# A minibinder for an Alistipes HEAT repeat protein

The target was a HEAT repeat domain-containing protein from Alistipes.

Target sequence: MNRSNDSSRTVAELRDELLGFTHPSAVRRIASAVRSADEVQALYALLSAGEEPLAYRAAWTLCHLAPTWDAVLRDRYDELVAAALDCPHAGRRRLLLALLYRQPQPEPLRVDFLDFCLDAMTDPAQPHAVRMYCMKLACEMCRTQKDLLHEFRTLVELLEPDLLPPSLRAVRRNVLAALDRNRPLPRR

Starting binder: MSEEEREAERKIERLLRRIRKLLSKQYPPEEVDRVVALAARALRAIARGGRRGPEEAFERFMRDNPPEGIAAKVLVPAGRGLIEMQFGE

Here is the predicted structure of the unmutated complex.
């Protein structure tokens, strides 16, 4: 641990790597090279700064981290929720929701976040990936409270499968199956 | 009204707002009004249920108030969720 901050890639170095993108494989390469919690926090700092295309690429890279790094951002949950609710950038919002889905959903619930997810999952004007993650997040948030779970199930059942995009139809099916079997969704 | 009844009514009203929002993106306003009105009556009938329980209350309500058109298409499949909401099971 003696070399963590000095030997880790700095915010400036990670910034330069992210701005040098020429192909999507760079995301996986940068993510697989992460070797410290300090690098995860540096990527998060670049996301938090909110400048595009850097914030989007930082979020994208964070989504490709090995699950062993998920704990590093656990204390950032409330910041990630606020960012997702206020995000002006549709692609970044999708990635913020994906990052939130990698985290356990804490108690007490953020009612504002649950309300957003229930509204977005049922809104055909929302991007399909946003609706997908919102349905999965709402499922995980509601699982621990029977009244909320039954409300969530009712809303999902009311979504007509024939009117859904294929990806969302698949998520709907998987969510209902998980509820029928009383098992959690995969976090990834 | 008791505090338990107030809480049940708040849960019903929250669910009805979300049902309305969902259906309004798919169906004309007149159909949405009819479906939401029928769902509201079904939920309240289940809440008042009686000794035979929420499944019997729902089945009796739907027998006495047969849904047609869009209401049959959406409320009959959602019946399990509507029933379970009242008992938290």
């Amino acid at each position: 641990m003696n070399r963590s901050n000095d030997s880790s890639r700095t915010v400036a170095e990670l910034r330069d790597e992210l701005l040098g993108f020429t192909h999507p494989s760079a995301v996986r390469r940068i993510a697989s090279a992460v070797r410290s919690a300090d690098e995860v926090q540096a990527l998060y700092a670049l996301l938090s700064a909110g400048e595009e295309p850097l914030a989007y690429r930082a979020a994208w890279t964070l989504c490709h981290l090995a699950p062993t790094w998920d704990a590093v951002l656990r204390d950032r949950y409330d910041e990630l929720v606020a960012a997702a609710l206020d995000c002006p950038h549709a692609g970044r919002r999708r990635l913020l929701l994906a990052l939130l889905y990698r985290q356990p959903q804490p108690e007490p619930l953020r009612v504002d976040f649950l309300d957003f997810c229930l509204d977005a999952m049922t809104d055909p004007a929302q991007p399909h990936a946003v609706r997908m993650y919102c349905m999965k997040l709402a499922c995980e948030m509601c699982r621990t409270q029977k009244d909320l779970l039954h409300e969530f199930r009712t809303l999902v059942e009311l979504l007509e499968p024939d009117l859904l995009p294929p990806s969302l139809r698949a998520v709907r099916r998987n969510v209902l199956a998980a509820l029928d079997r009383n098992r959690p969704l995969p976090r990834r | 009204m008791s505090e338990e009844e107030r809480e049940a009514e708040r849960k019903i009203e929250r669910l009805l707002r979300r049902i309305r929002k969902l259906l309004s993106k798919q169906y004309p306003p007149e159909e949405v009004d009819r479906v939401v009105a029928l769902a509201a009556r079904a939920l309240r009938a289940i809440a008042r249920g009686g000794r035979r329980g929420p499944e019997e209350a729902f089945e009796r309500f739907m027998r006495d108030n047969p849904p047609e058109g869009i209401a049959a298409k959406v409320l009959v499949p959602a019946g399990r969720g509507l029933i379970e909401m009242q008992f938290g099971e």

None of these binders was made or assayed, so all structures and binding effects are computed predictions.

## Helix 1 and the C-terminal tail

The starting binder was the template for the first round, R14W. Its Arg14, in helix 1, formed a salt bridge with the target's Glu151. Predicted binding was essentially unchanged, and the template stayed. Tryptophan lay against target residues Glu151 and Leu155, but the binder shifted, losing salt bridges to the target's Asp115 and Asp147 and gaining one to Glu157. Gains and losses probably cancelled.

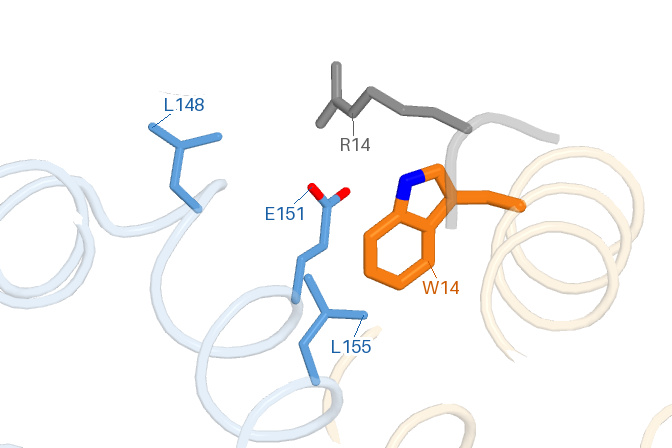
R14W beside target residues Leu148, Glu151 and Leu155, with the old side chain gray, the new one orange and the target's residues blue. Here and below, any dashes link polar atoms that lie close in one sampled model; the text follows the consensus of the predictions, so the two can differ.

E89N altered the binder's last residue, which made a backbone hydrogen bond with the target's His150. The change left predicted binding about level and was not kept. Asn89 had no lasting partner, while the binder's Glu84 gained a salt bridge to the target's Arg153, perhaps in compensation.

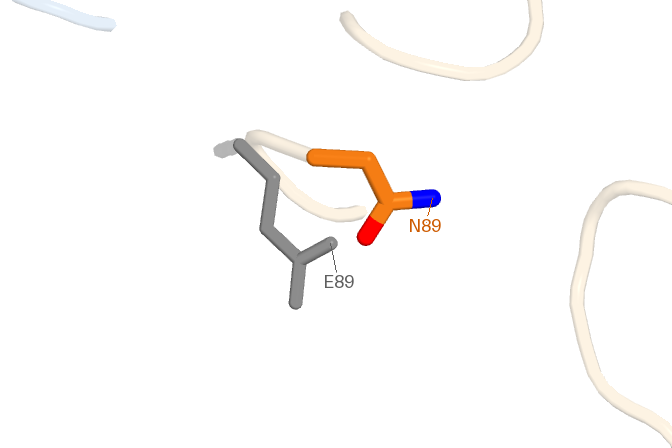
E89N, with the old binder laid onto the new pose and no target residue near enough to draw.

L15I exchanged a helix 1 leucine that rested against the target's Thr154 for its isomer. Predicted binding was weaker. The variant could not be placed reliably on the target, so its contacts offered no explanation. Isoleucine branches closer to the backbone and may have fitted this helical site less well.

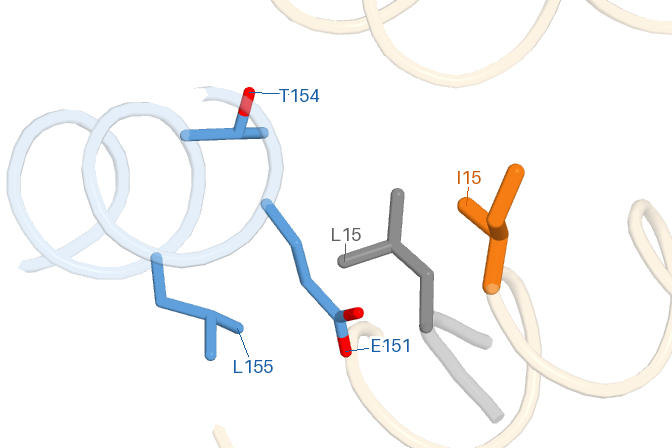
L15I with target residues Glu151, Thr154 and Leu155.

One turn along, I19T replaced an isoleucine in contact with the target's Leu158. This was predicted to diminish binding. No dependable arrangement of the complex emerged, but a smaller, polar side chain would plausibly make a poorer partner for leucine.

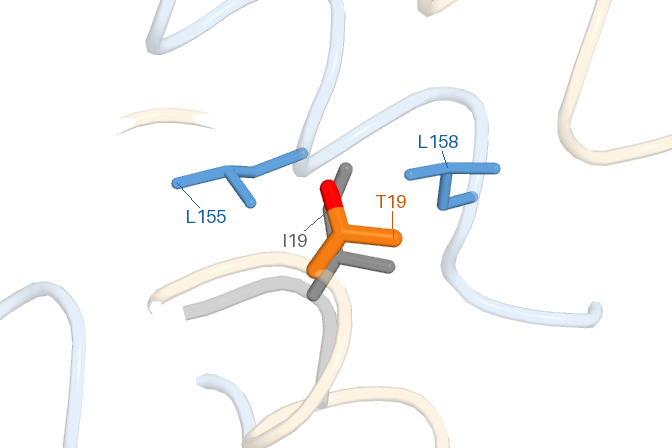
I19T with target residues Leu155 and Leu158.

I19Y put an aromatic ring at the same position facing the target's Leu158. Again predicted binding was weaker, and the binder's placement was uncertain. Taken with threonine, tyrosine suggested that the site suited a nonpolar side chain of moderate size.

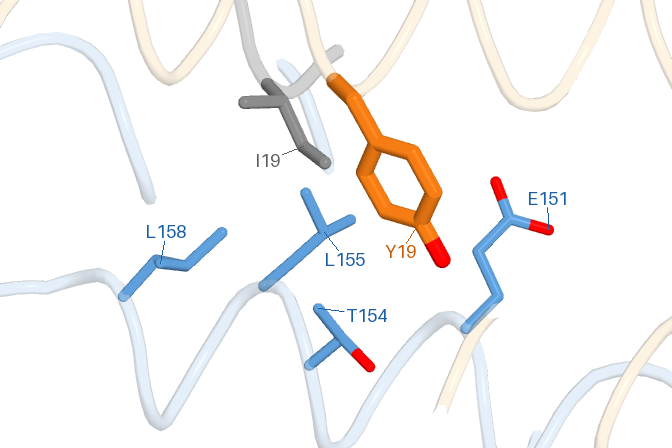
I19Y among target residues Glu151, Thr154, Leu155 and Leu158.

Farther along helix 1, Q26F replaced a glutamine that only brushed the target's Leu159 and Leu163. Predicted binding was much stronger, and this design became the template. The ring settled against Pro124 in a target loop, and the favorable pairing of an aromatic face with proline probably contributed. In helix 4, the binder's Pro77 gained contacts with the target's Thr154 and Glu157, and its Arg80 formed a salt bridge with that glutamate, although some contact with the target's Leu158 and Leu159 was lost.

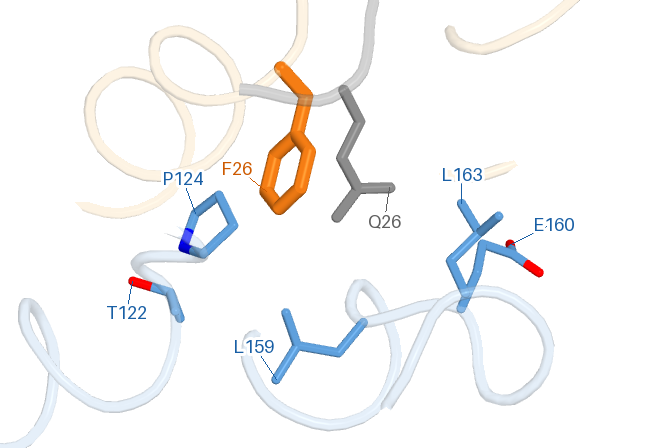
Q26F with target residues Thr122, Pro124, Leu159, Glu160 and Leu163.

## Helix 2 and the contact face of helix 1

A42L enlarged an alanine in the binder's helix 2 that had no persistent contact with the target. Compared with the Phe26 template, predicted binding was much weaker. Leucine did not engage the target either, yet the binder's Ile19 left the target's Leu158, and the new polar bonds to Thr154 and Glu157 disappeared. The extra bulk may have displaced the helices that formed the interface.

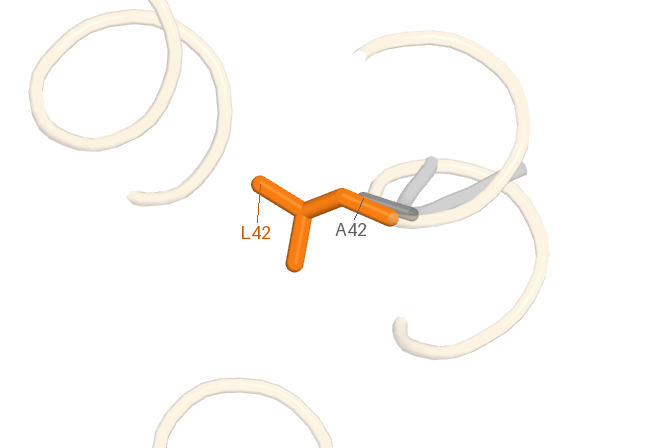
A42L, with no target residue close enough to show.

L22V shortened a helix 1 leucine nestled among the target's Thr122, Leu155 and Leu158. It was predicted to diminish binding sharply. Of these partners valine retained only Thr122, and helix 4 lost its hold on the target's Glu157. Valine was probably too short to reach across this largely hydrophobic patch.

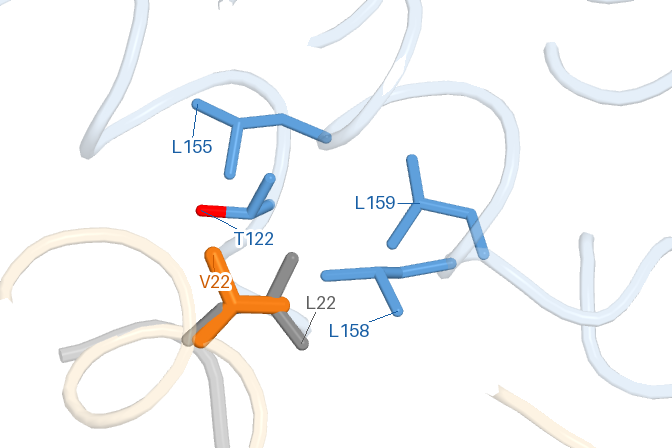
L22V facing target residues Thr122, Leu155, Leu158 and Leu159.

Next door, K21Y replaced a lysine that lay along the target's Asp119 and formed a salt bridge with it. Predicted binding was far weaker. The modelled complex was too uncertain to interpret, but the loss of a positive charge opposite an acidic surface was a likely cause.

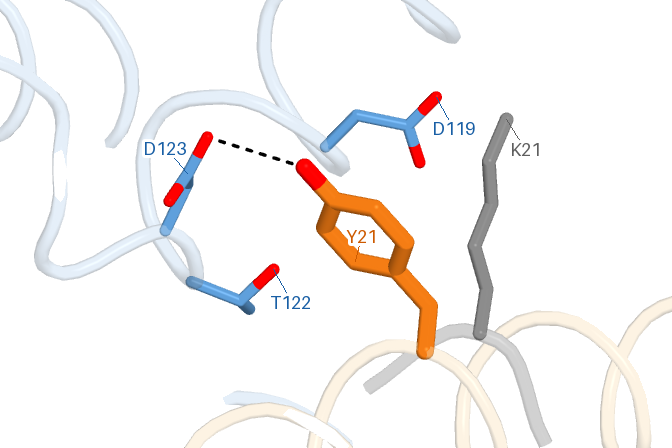
K21Y near target residues Asp119, Thr122 and Asp123.

## Around the target's His150 and Thr154

M85E changed a helix 4 methionine that touched the target's Asp147, His150 and Glu151. The result was much weaker predicted binding. Glutamate merely grazed target residues Lys146, Asp147 and His150, and the binder's Ile19 lost its contact with the target's Leu158. Neutral, flexible methionine could lie beside acidic groups that would probably repel a carboxylate.

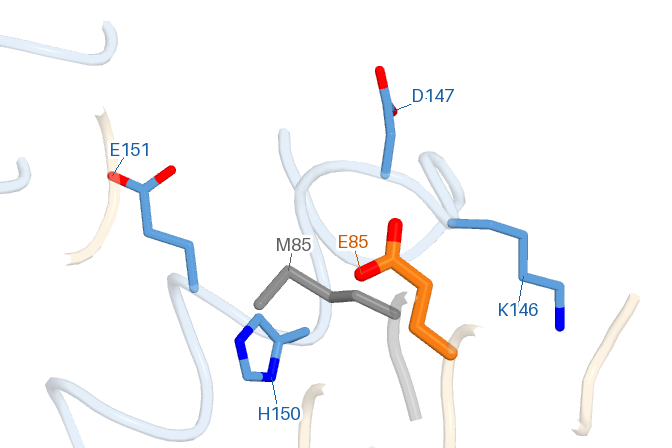
M85E with target residues Lys146, Asp147, His150 and Glu151.

G81T added a side chain to helix 4 where glycine had made only glancing contact with the target's His150 and Thr154. The change was predicted to diminish binding. Threonine met His150 and hydrogen-bonded to Thr154, but the binder's Leu15 lost its contact with Thr154, and its Pro77 lost a backbone hydrogen bond there. The branched side chain may have made room for itself at its neighbors' expense.

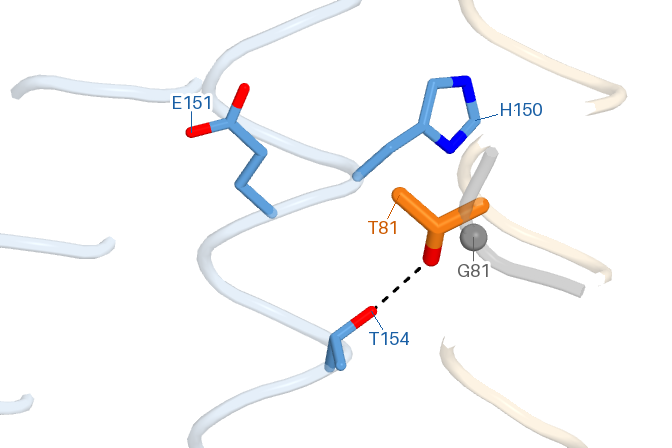
G81T with target residues His150, Glu151 and Thr154.

L15I then recurred on the Phe26 template, where the leucine still touched the target's Thr154. Predicted binding was weaker here too. This time isoleucine contacted target residues Glu151, Thr154 and Leu155, but the binder's Lys25 parted from the target's Asp123, and its Pro77 from Thr154 and Glu157. Branching near the backbone perhaps altered how the helices sat, outweighing the added contacts.

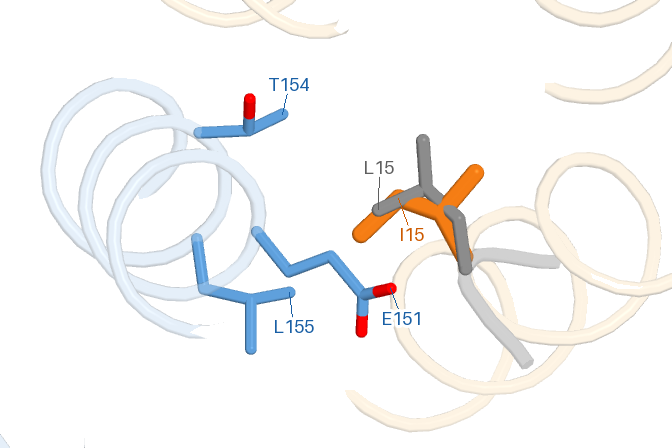
L15I on the Phe26 template, beside target residues Glu151, Thr154 and Leu155.

E84Q neutralized a helix 4 glutamate that leaned against the target's His150. It was predicted to boost binding, and the template became Q26F+E84Q. Glutamine kept the same partner, so the contacts did not explain the gain. Removing a negative charge may have eased longer-range repulsion from this acidic face of the target.

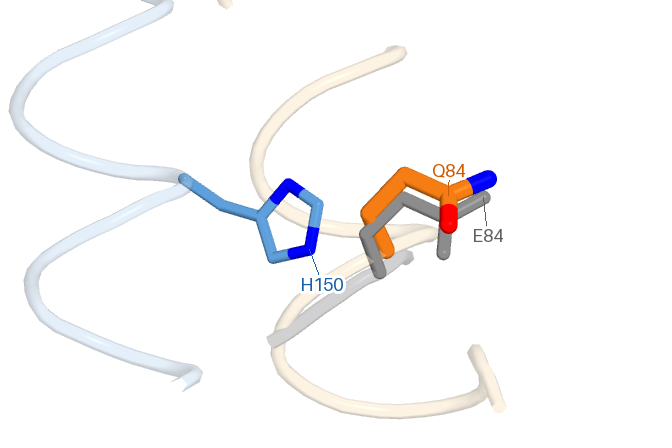
E84Q beside the target's His150.

E89L revisited the binder's terminal glutamate, which in this template lightly touched the target's Lys146. Predicted binding became much weaker. Leucine found no stable partner, the binder's Gly88 lost its backbone hydrogen bond to Lys146, and helix 1 lost some packing. Since asparagine had been tolerated on an earlier template, polarity may have mattered more than charge at this position.

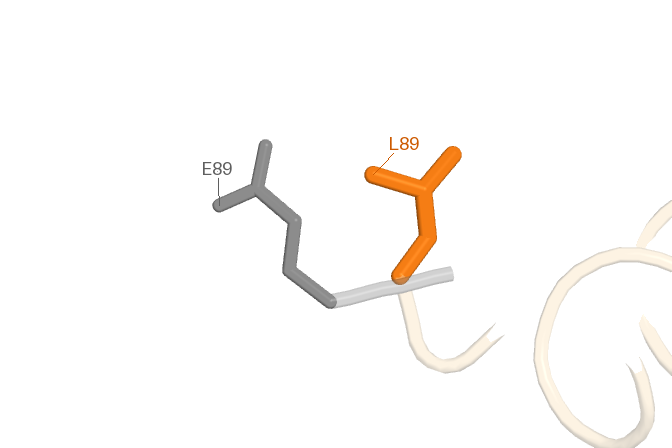
E89L, with no target residue within drawing distance.

A78H placed a ring in helix 4 where alanine had just reached the target's Thr154. This was predicted to diminish binding greatly. No trustworthy binding arrangement was found, though histidine may simply have been too large for the gap between the helices.

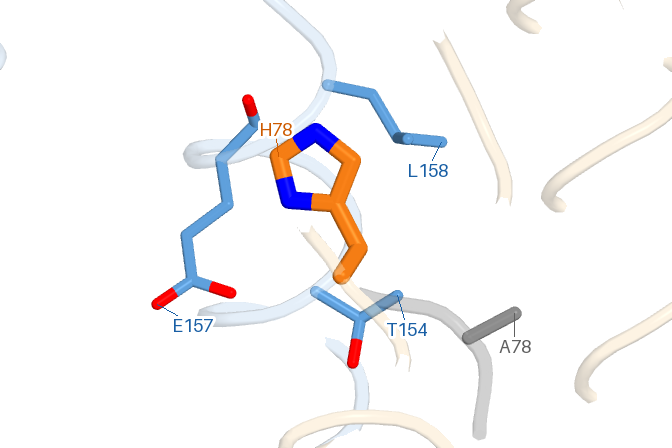
A78H laid onto the earlier design's pose, with target residues Thr154, Glu157 and Leu158.

G81A gave a methyl group to the glycine that skimmed the target's His150 and Thr154. Predicted binding was stronger, and the change joined the template. Alanine fitted against His150, and the binder's Ile19 now also reached Thr154. The binder's Glu7 no longer sat near the like-charged target residue Asp147, while its Pro77 lost contact with the target's Leu158. A methyl probably filled a space too tight for threonine, and alanine's preference for helices may have steadied helix 4.

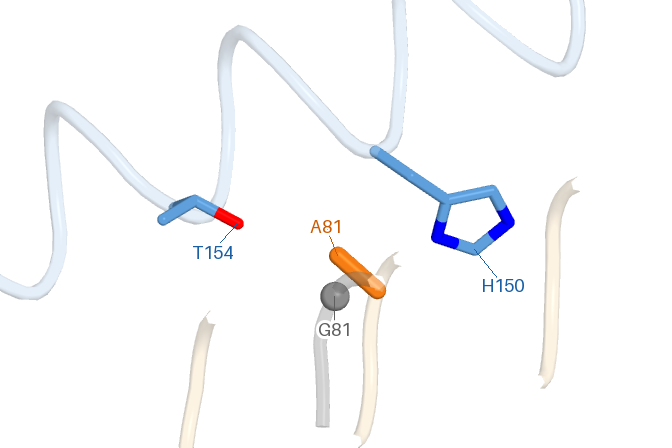
G81A with target residues His150 and Thr154.

## The target's leucine patch

L22I rearranged the branching of the binder leucine that touched the target's Thr122, Leu155 and Leu158. Predicted binding was weaker than for the Ala81 template, so leucine stayed. Isoleucine kept Thr122 and Leu158 and reached the target's Leu159, but lost Leu155. Valine had lost that partner too, suggesting that leucine's more distant branch point was what let it fill the patch.

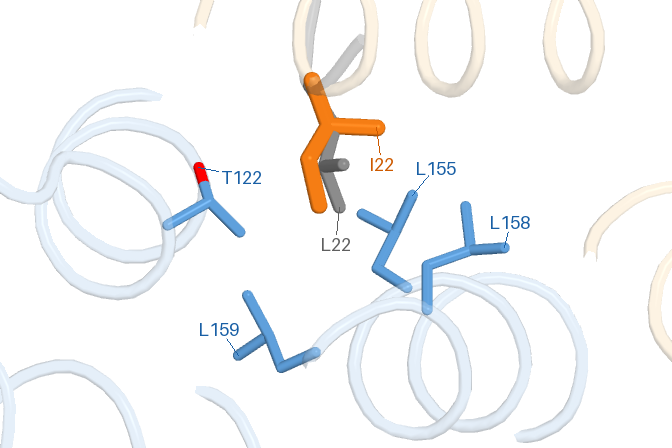
L22I facing target residues Thr122, Leu155, Leu158 and Leu159.

## The whole interface

The best design was Q26F+G81A+E84Q, with a confidently modelled interface and much stronger predicted binding than the starting binder.

Final binder: MSEEEREAERKIERLLRRIRKLLSKFYPPEEVDRVVALAARALRAIARGGRRGPEEAFERFMRDNPPEGIAAKVLVPAGRALIQMQFGE

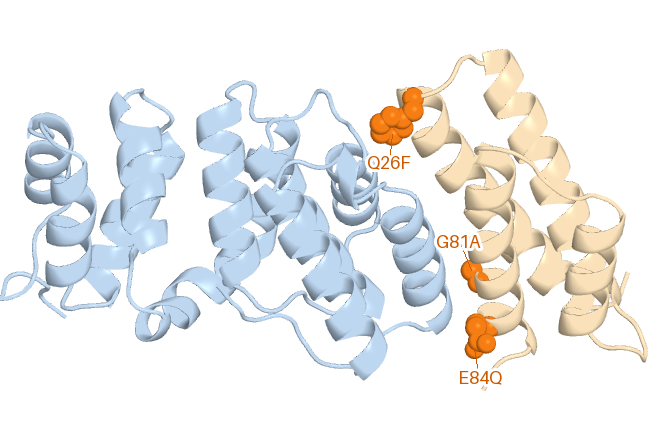
The final complex, with the target pale blue, the binder pale orange and the side chains changed by Q26F+G81A+E84Q as orange spheres.

The predictions favored a hydrophobic strip flanked by positive charge. Binder residues Leu15, Ile19, Leu22 and Val74 covered the target's Thr154, Leu155 and Leu158, and the aromatic Phe26 extended the strip to the target's Pro124. Around it, binder residues Lys11, Arg14, Arg18, Lys21, Lys25 and Lys73 paired with target carboxylates. Of these, only Lys21 and Arg14 were varied: the lysine appeared important, whereas the arginine could give way to tryptophan.

Opposite the target's His150, the predictions preferred neutral binder residues: a small alanine at 81, glutamine at 84 and methionine at 85. They disfavored branching near the backbone at binder positions 15, 22 and 81, threonine or tyrosine at 19, added bulk at 42 and 78, negative charge at 84 and 85, and leucine in place of a polar residue at 89.